Case Study: A Two-Helix Minibinder Against a DUF3703 Domain-Containing Protein

The target is a DUF3703 domain-containing protein from Pseudomonadota; the sequence shown may be one domain of it.

Target sequence: MSKFAKNIAPYITEELAKSEETLRLGDPAKAFMHLENAHILGQESTYWHVKVHYLMLLWGLKQGNSKEVFGQVIRIIGAALLTSIKGVPVGNTGGSNVSPITPMPIKPEQAEIIAKAKENA

Starting binder, a minibinder of 67 residues: GEEEEEEEEEELFEFIEEAMEIILDELDEFEEDDDEDDFEDFFKDVFDHLLDIFFSLTFYFRSRRRN

Folding the sequences together gives this model.
């Protein structure tokens, strides 16, 4: 695990625990929202990016949603590939705020956690 | 019947979990930004596991009559 991945892990695992509890209590939409929060926090770590998409795949499978499941397979491949290819044009590093596909809403608290985890890496 | 579908689903979950645990363990062992040659061997292995997952999912959803 990278240093960033280790620094961000406590915050991600908190969201994952909430997702599991919420799903067990019968609220799959809220459980997925916690997975989305985990995705926001961990998308710059290959390990967490792949793991969160895997958990989203399991969520889709439990819902019987084949489109979601196969969409997540594609996203797992993409997460592993993009991190393995150094020099993929993400733009210059002048603003590392580029979300690759669709910008997700990022709360100021999330942005601060991510920025601190990146600085200490 | 439904019992057979539940057994198929449980076997699918166990297979995917096992394959993903291997993938995640390999990611944990290889630091981000490590040597590209090491990442090439890693990605080949990961891709093989992802293909296995893909085909297992394909068979699973086909068995639920998708014609």
């Amino acid at each position: 695990m990278s240093k960033f991945a280790k620094n961000i892990a406590p915050y991600i695992t908190e969201e994952l625990a909430k997702s599991e509890e919420t799903l067990r209590l019968g609220d799959p939409a809220k459980a997925f929202m916690h997975l989305e929060n985990a995705h926001i926090l961990g998308q710059e770590s290959t390990y967490w990016h792949v793991k969160v998409h895997y958990l989203m795949l399991l969520w889709g499978l439990k819902q019987g949603n084949s489109k979601e499941v196969f969409g997540q397979v594609i996203r797992i491949i993409g997460a592993a590939l993009l991190t393995s290819i150094k020099g993929v044009p993400v733009g210059n590093t002048g603003g590392s705020n580029v979300s690759p596909i669709t910008p997700m809403p990022i709360k100021p608290e999330q942005a601060e956690i991510i920025a601190k985890a990146k600085e200490n890496a | 019947g439904e019992e057979e579908e539940e057994e198929e689903e449980e076997e699918l979950f166990e297979f995917i979990e096992e394959a993903m645990e291997i993938i995640l363990d390999e990611l944990d062992e290889f630091e981000e930004d490590d040597d590209e040659d090491d990442f090439e061997d890693f990605f080949k292995d990961v891709f093989d596991h992802l293909l296995d997952i893909f085909f297992s999912l394909t068979f699973y959803f086909r068995s639920r009559r998708r014609n």

Every structure and every outcome described here is computed, not measured in a laboratory.

1. Round 1 makes four replacements in the starting design, which serves as the first incumbent: F13N, E17Q, F39A and F61I. The binder bearing them is predicted to underperform the incumbent by a wide margin, so the starting design stays. In the incumbent, F13 on the binder's first helix lies against the target's L58, L61 and K62, while F61 on the second helix covers the target's L61, S66, V69 and F70. E17 and F39 make only slight contact, with Y54 and S84. The variant has no dependable modelled arrangement, so its new contacts cannot be read. Putting polar asparagine where F13 met greasy residues may contribute, but the four changes cannot be separated.

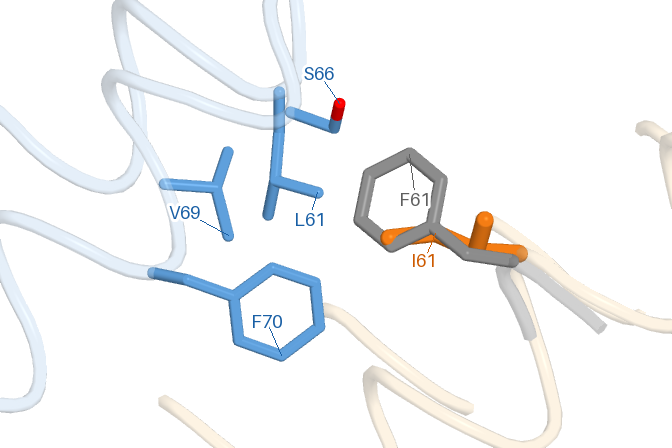
F61I in close-up, with the old side chain in gray, the new one in orange and the target's L61, S66, V69 and F70 in blue. Only one of the repeated predictions is pictured each time, with dashes for its possible hydrogen bonds; only those that persist from model to model count as bonds in the text.

2. Let's talk about F13I, D28E and F43S, made together on the starting design. They leave predicted binding about where it was, and the incumbent is kept. I13 still touches the target's L58 and L61, though lightly, and loses K62. D28, near the end of helix 1, bonds to the target's M1 through its backbone and also through its side chain; E28 keeps the backbone bond and the contact with Y47 but not the side-chain bond. On helix 2, F43 rests on the target's L81, and S43 reaches nothing steadily. A plausible reading is that I13 and E28 preserve enough of the original character, greasy and acidic respectively.

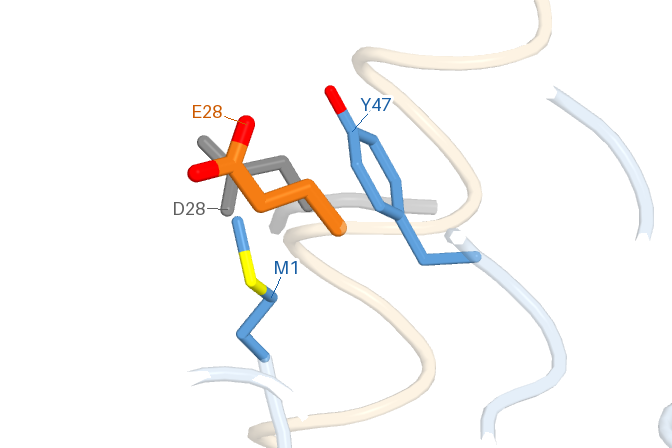
D28E in close-up, with the target's M1 and Y47.

3. Affinity class for E17S, a single replacement on helix 1: predicted to be essentially unaltered. The incumbent does not change. E17 only grazes the target's Y54, whereas S17 forms a hydrogen bond with it. Elsewhere, the binder's E31 gains a side-chain hydrogen bond to the backbone of the target's Y47. These additions bring no predicted advantage, and the contacts do not say why.

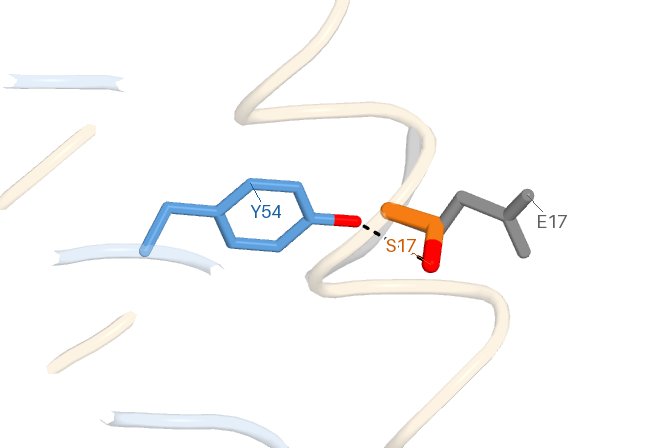
E17S in close-up, with the target's Y54.

4. L24N, alone on helix 1, and its predicted consequence for complex formation: a large loss. The starting design remains the incumbent. L24 sits against the target's Y47 and V50 and the side chain of K51. With N24 the model settles on no reliable arrangement. Because nothing else changes, the loss belongs to this replacement. The likely reason is polarity: asparagine is a poor substitute for leucine against a largely greasy surface.

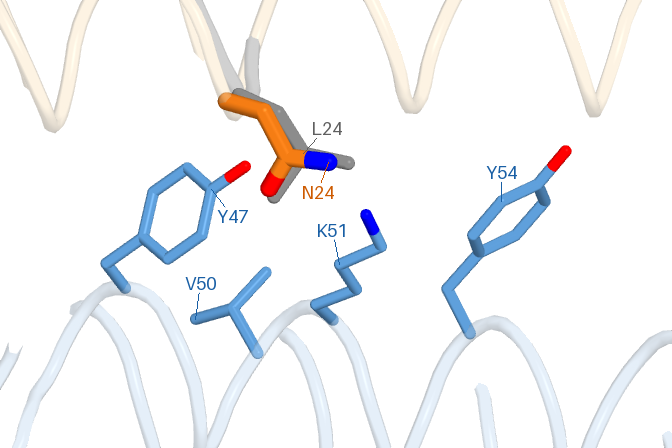
L24N in close-up, laid onto the earlier design's pose, with the target's Y47, V50, K51 and Y54.

5. F13L is worth a look, because by prediction it hardly moves binding to the target. The incumbent holds its place. F13 lies against the target's L58, L61 and K62; L13 keeps lighter contact with L58 and L61 and gives up K62. The ring therefore seems dispensable here. Together with F13I in round 2, this suggests that a greasy side chain suffices at position 13, aromatic or not.

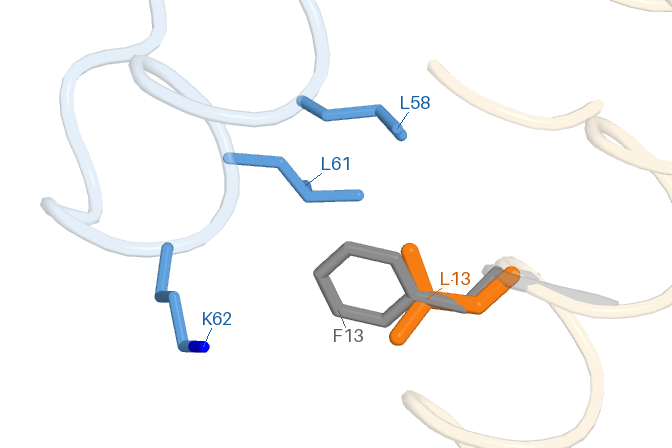
F13L in close-up, with the target's L58, L61 and K62.

6. Round 6 combines E9R, I16K and E36A on the starting design. The binder bearing them is expected to fall far short of the incumbent, which is retained. E9 only brushes the target's L61, I16 rests on the target's Y54, and E36, on helix 2, has no steady partner. No trustworthy pose emerges for the variant. Placing a charged lysine where isoleucine met an aromatic ring may be part of the trouble, but E9R also reverses a charge, and the round cannot apportion the blame.

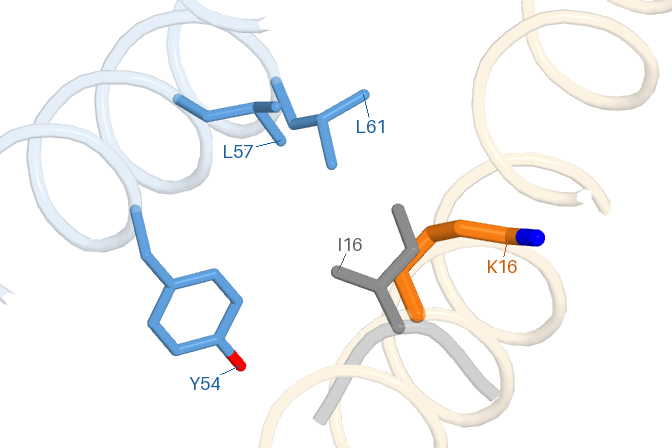
I16K in close-up, with the target's Y54, L57 and L61.

7. Let's talk about V46I, a lone replacement on helix 2. It is predicted to help binding to the target, and the design carrying it becomes the new incumbent. Neither V46 nor I46 makes steady contact with the target, so the contacts do not explain the gain. Isoleucine is slightly larger than valine and equally greasy; an effect within the binder itself is possible, but the model does not show one directly.

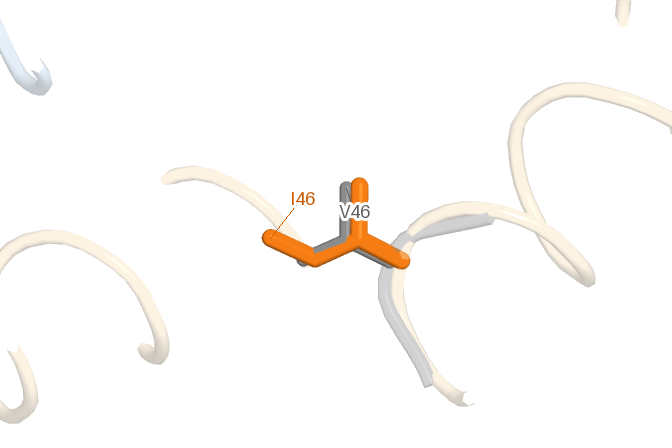
V46I in close-up; no target residue is near enough to be drawn.

8. Affinity class for E17L, L24Y, L27I and E31Q together, all on helix 1: predicted to be severely compromised. The V46I design stays the incumbent. In it, L24 meets the target's Y47 and K51, and L27 meets Y47 and V50. E31 is busier: it touches M1 and S2, and its side chain bonds to S45 and to the backbones of S2, T46 and Y47. The variant yields no dependable pose. Exchanging E31 for glutamine removes a negative charge, which may matter, yet the effect of any one replacement remains unknown.

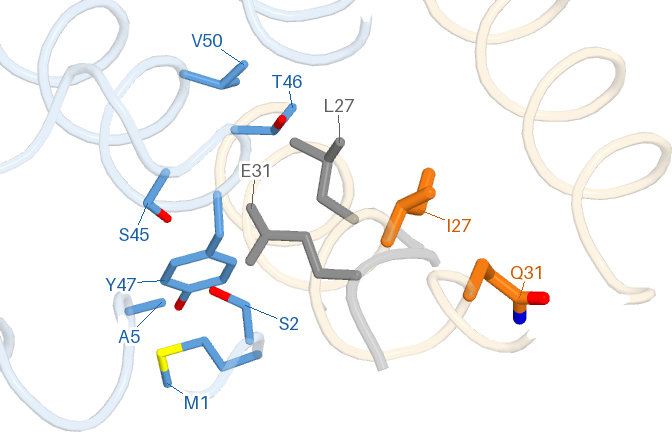
E31Q and L27I in close-up, laid onto the earlier design's pose, with the target's M1, S2, A5, S45, T46, Y47 and V50.

9. I16L, L27F and L57K, made together, and their predicted consequence for complex formation: a heavy loss. The incumbent is unchanged. I16 lies on the target's Y54, L27 on Y47 and V50, and L57, on helix 2, on the target's L61, V69 and F70. The variant's contacts cannot be described with confidence. Since L16 and F27 are still greasy, the charge that K57 brings to a greasy patch is the more obvious suspect, though only a suspect.

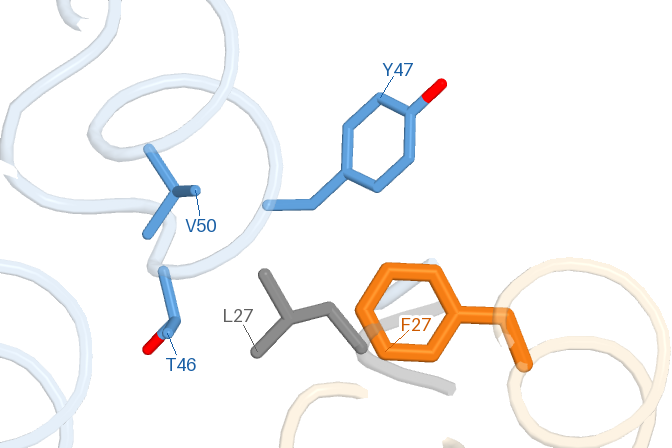
L27F in close-up, laid onto the earlier design's pose, with the target's T46, Y47 and V50.

10. L27E, E32D and F39N are worth a look, because in combination they are predicted to impair binding to the target badly. The V46I design is carried forward again. This time the new contacts are visible. E27 keeps only T46, having lost Y47 and V50. D32 still bonds through its side chain to the backbone of M1 but no longer forms the salt bridge with the target's K6. N39 loses the target's L81, and the binder's F43 lets go of A80. Charge and polarity replacing greasy side chains at 27 and 39 would fit this result, without showing which matters more.

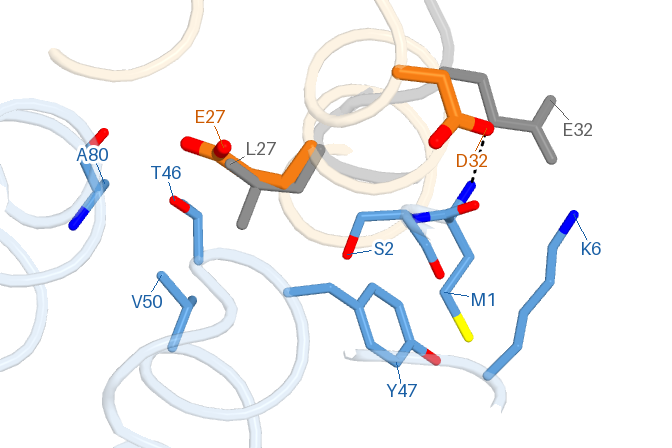
L27E and E32D in close-up, with the target's M1, S2, K6, T46, Y47, V50 and A80.

11. Round 11 brings L24I, L57N and F61M to the incumbent. The binder bearing them is predicted to do far worse, and is set aside. L24 contacts the target's Y47 and K51; L57 and F61 share L61, V69 and F70, with F61 also reaching S66. No firm pose survives the three changes. Polar asparagine among those greasy neighbors is a reasonable suspect, but L24I and F61M also alter contact residues and cannot be cleared.

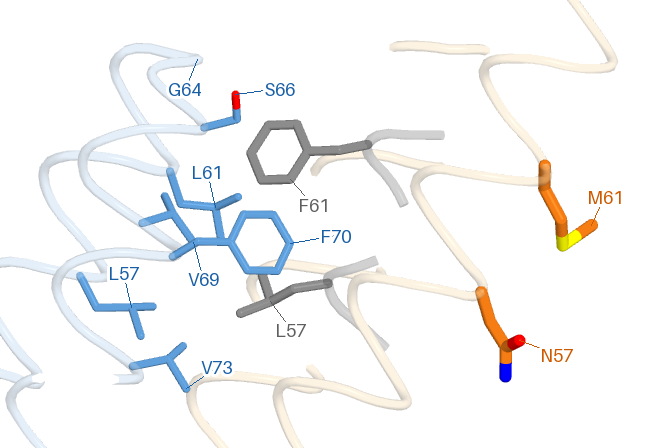
F61M and L57N in close-up, laid onto the earlier design's pose, with the target's L57, L61, G64, S66, V69, F70 and V73.

12. Let's talk about E5L, L27I, D34P and F47L. As a set they are predicted to improve binding to the target, and the design bearing all four becomes the incumbent. I27 keeps Y47 and V50 and adds T46. L47, on helix 2, sits firmly on the target's I77, which F47 only grazed. L5, near the start of helix 1, and P34, in the loop between the helices, have no steady target contact, as before. E32 gives up its packing on M1. The firmer greasy contacts may help, but the credit belongs to the set. L27I also appeared in round 8's losing group, so it is evidently not harmful in every company.

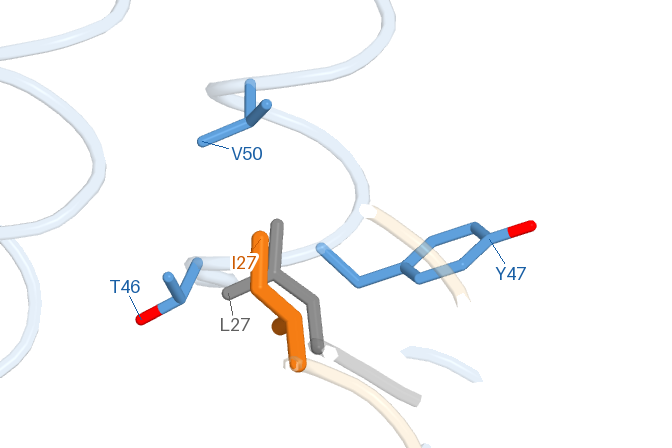
L27I in close-up, with the target's T46, Y47 and V50.

13. Affinity class for L12Y, a single replacement on helix 1: predicted to be compromised. The incumbent stands. L12 rests on the target's L61; Y12 finds no steady partner. The disturbance spreads, as the binder's F13 loses L58 and K62 and I16 loses Y54. Tyrosine is bulkier and more polar than leucine, and probably fits less well here.

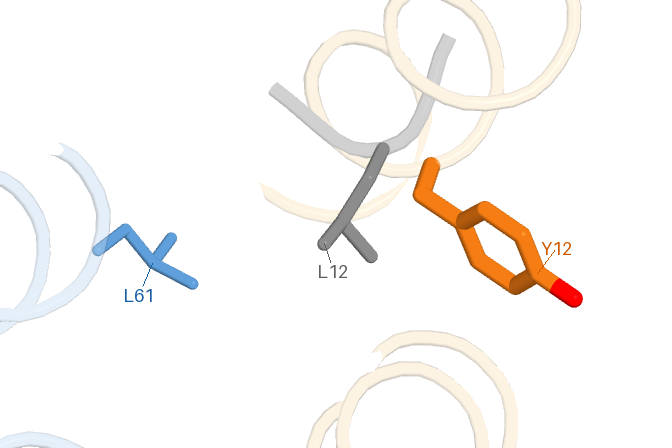
L12Y in close-up, with the target's L61.

14. E8I, F43A and L50A, made together, and their predicted consequence for complex formation: a gain. This variant becomes the new incumbent. I8, like E8, has no steady target contact. A43 keeps L81 but drops A80, and A50 keeps I77 but drops I76. Meanwhile, binder neighbors pick up contacts: M20 with I76, and both F42 and I46 with L81. One inference is that smaller side chains at 43 and 50 let these neighbors share the surface, though the round does not isolate either alanine, or I8.

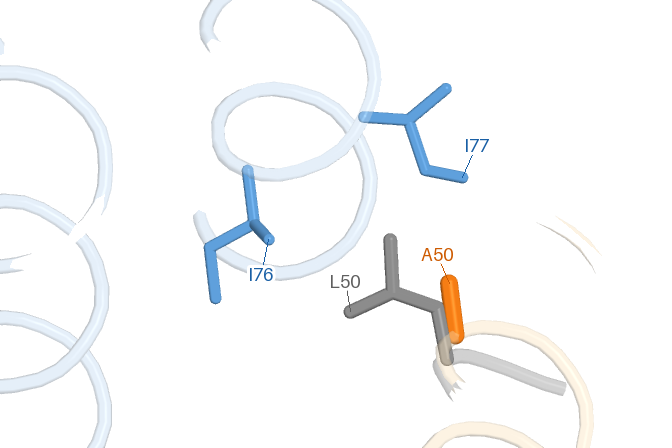
L50A in close-up, with the target's I76 and I77.

15. E17D, E31W and F61Y are worth a look, because together they are predicted to weaken binding to the target. The incumbent is retained. D17 gains a hydrogen bond to Y54. W31 packs on T46, S84 and I85, and its side chain bonds to the backbone of A80. Against this, Y61 keeps S66 and F70 but loses L61 and V69, I27 loses Y47, and D28 loses its bond to the backbone of M1. New contacts evidently do not guarantee a better design; here the lost ones may weigh more.

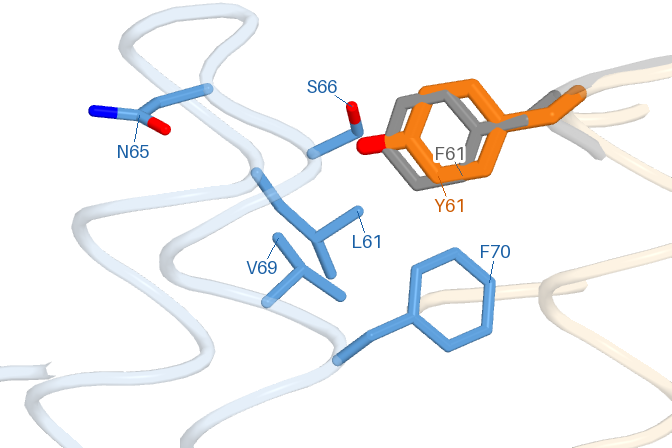
F61Y in close-up, with the target's L61, N65, S66, V69 and F70.

16. Round 16 introduces I23V, D28S and L57R. The binder bearing them is predicted to underperform the incumbent by a large margin, and the incumbent is kept. I23 only grazes V50, D28 bonds to the backbone of M1 and touches Y47, and L57 covers the target's L61, V69 and F70. The variant has no pose worth interpreting. Arginine's charge on that greasy patch is a likely burden, while S28 also removes an acidic group, so the cause stays shared.

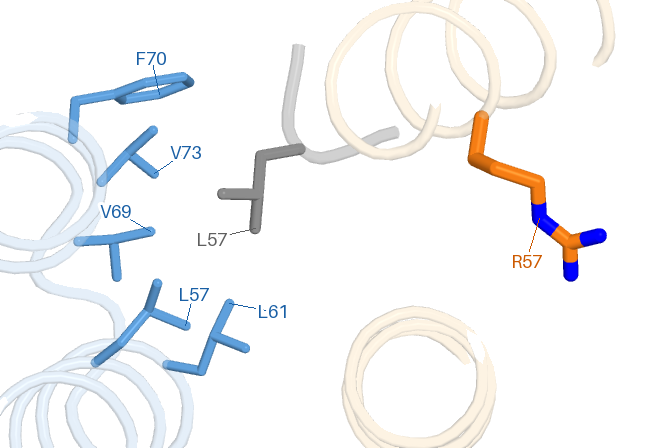
L57R in close-up, laid onto the earlier design's pose, with the target's L57, L61, V69, F70 and V73.

The overall best is the design from round 14, which carries V46I, E5L, L27I, D34P, F47L, E8I, F43A and L50A. It is predicted to be far better than the starting design.

Final binder: GEEELEEIEEELFEFIEEAMEIILDEIDEFEEDPDEDDFEDFAKDILDHALDIFFSLTFYFRSRRRN

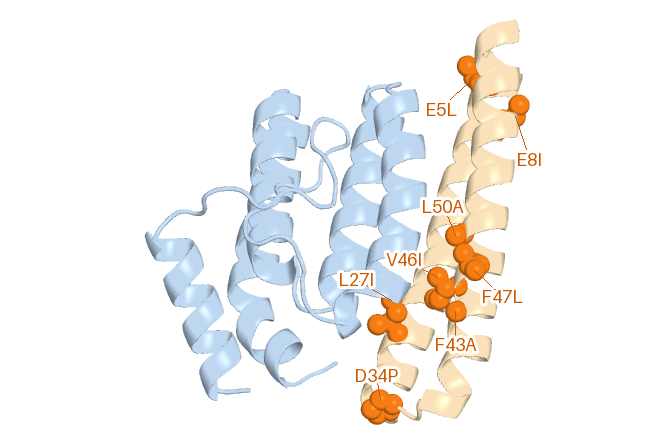
The whole final complex, with the target in pale blue, the binder in pale orange and the side chains that differ from the start as orange spheres.

What this target wants, as far as the predictions go, is a binder with two helices that lay greasy side chains along its own helical surface. On helix 1, the predictions favor leucine at 12 and 24, where L12Y and L24N each do harm alone. Position 13 asks only for a greasy side chain, and 27 accepts leucine or isoleucine. Isoleucine at 16 is best kept, though its replacements were never tested alone. An acidic residue at 28 suits the target's M1, again with that doubt. Position 17 is more forgiving, since serine alone costs nothing.

On helix 2, L57 and F61 cover the target's L61, V69 and F70. Lysine, asparagine and arginine at 57 all appear in badly losing groups, as do isoleucine and methionine at 61, while tyrosine at 61 belongs to a milder loss. Keeping leucine and phenylalanine is therefore the cautious choice, not a proven rule. Nearer the target's I77 and L81, small or medium greasy side chains at 43, 46, 47 and 50 accompany the gains, and V46I is the only one shown to help by itself. Above all, the predictions advise against placing charge or polarity on the greasy patches, and against judging a design by its new contacts without weighing those it loses.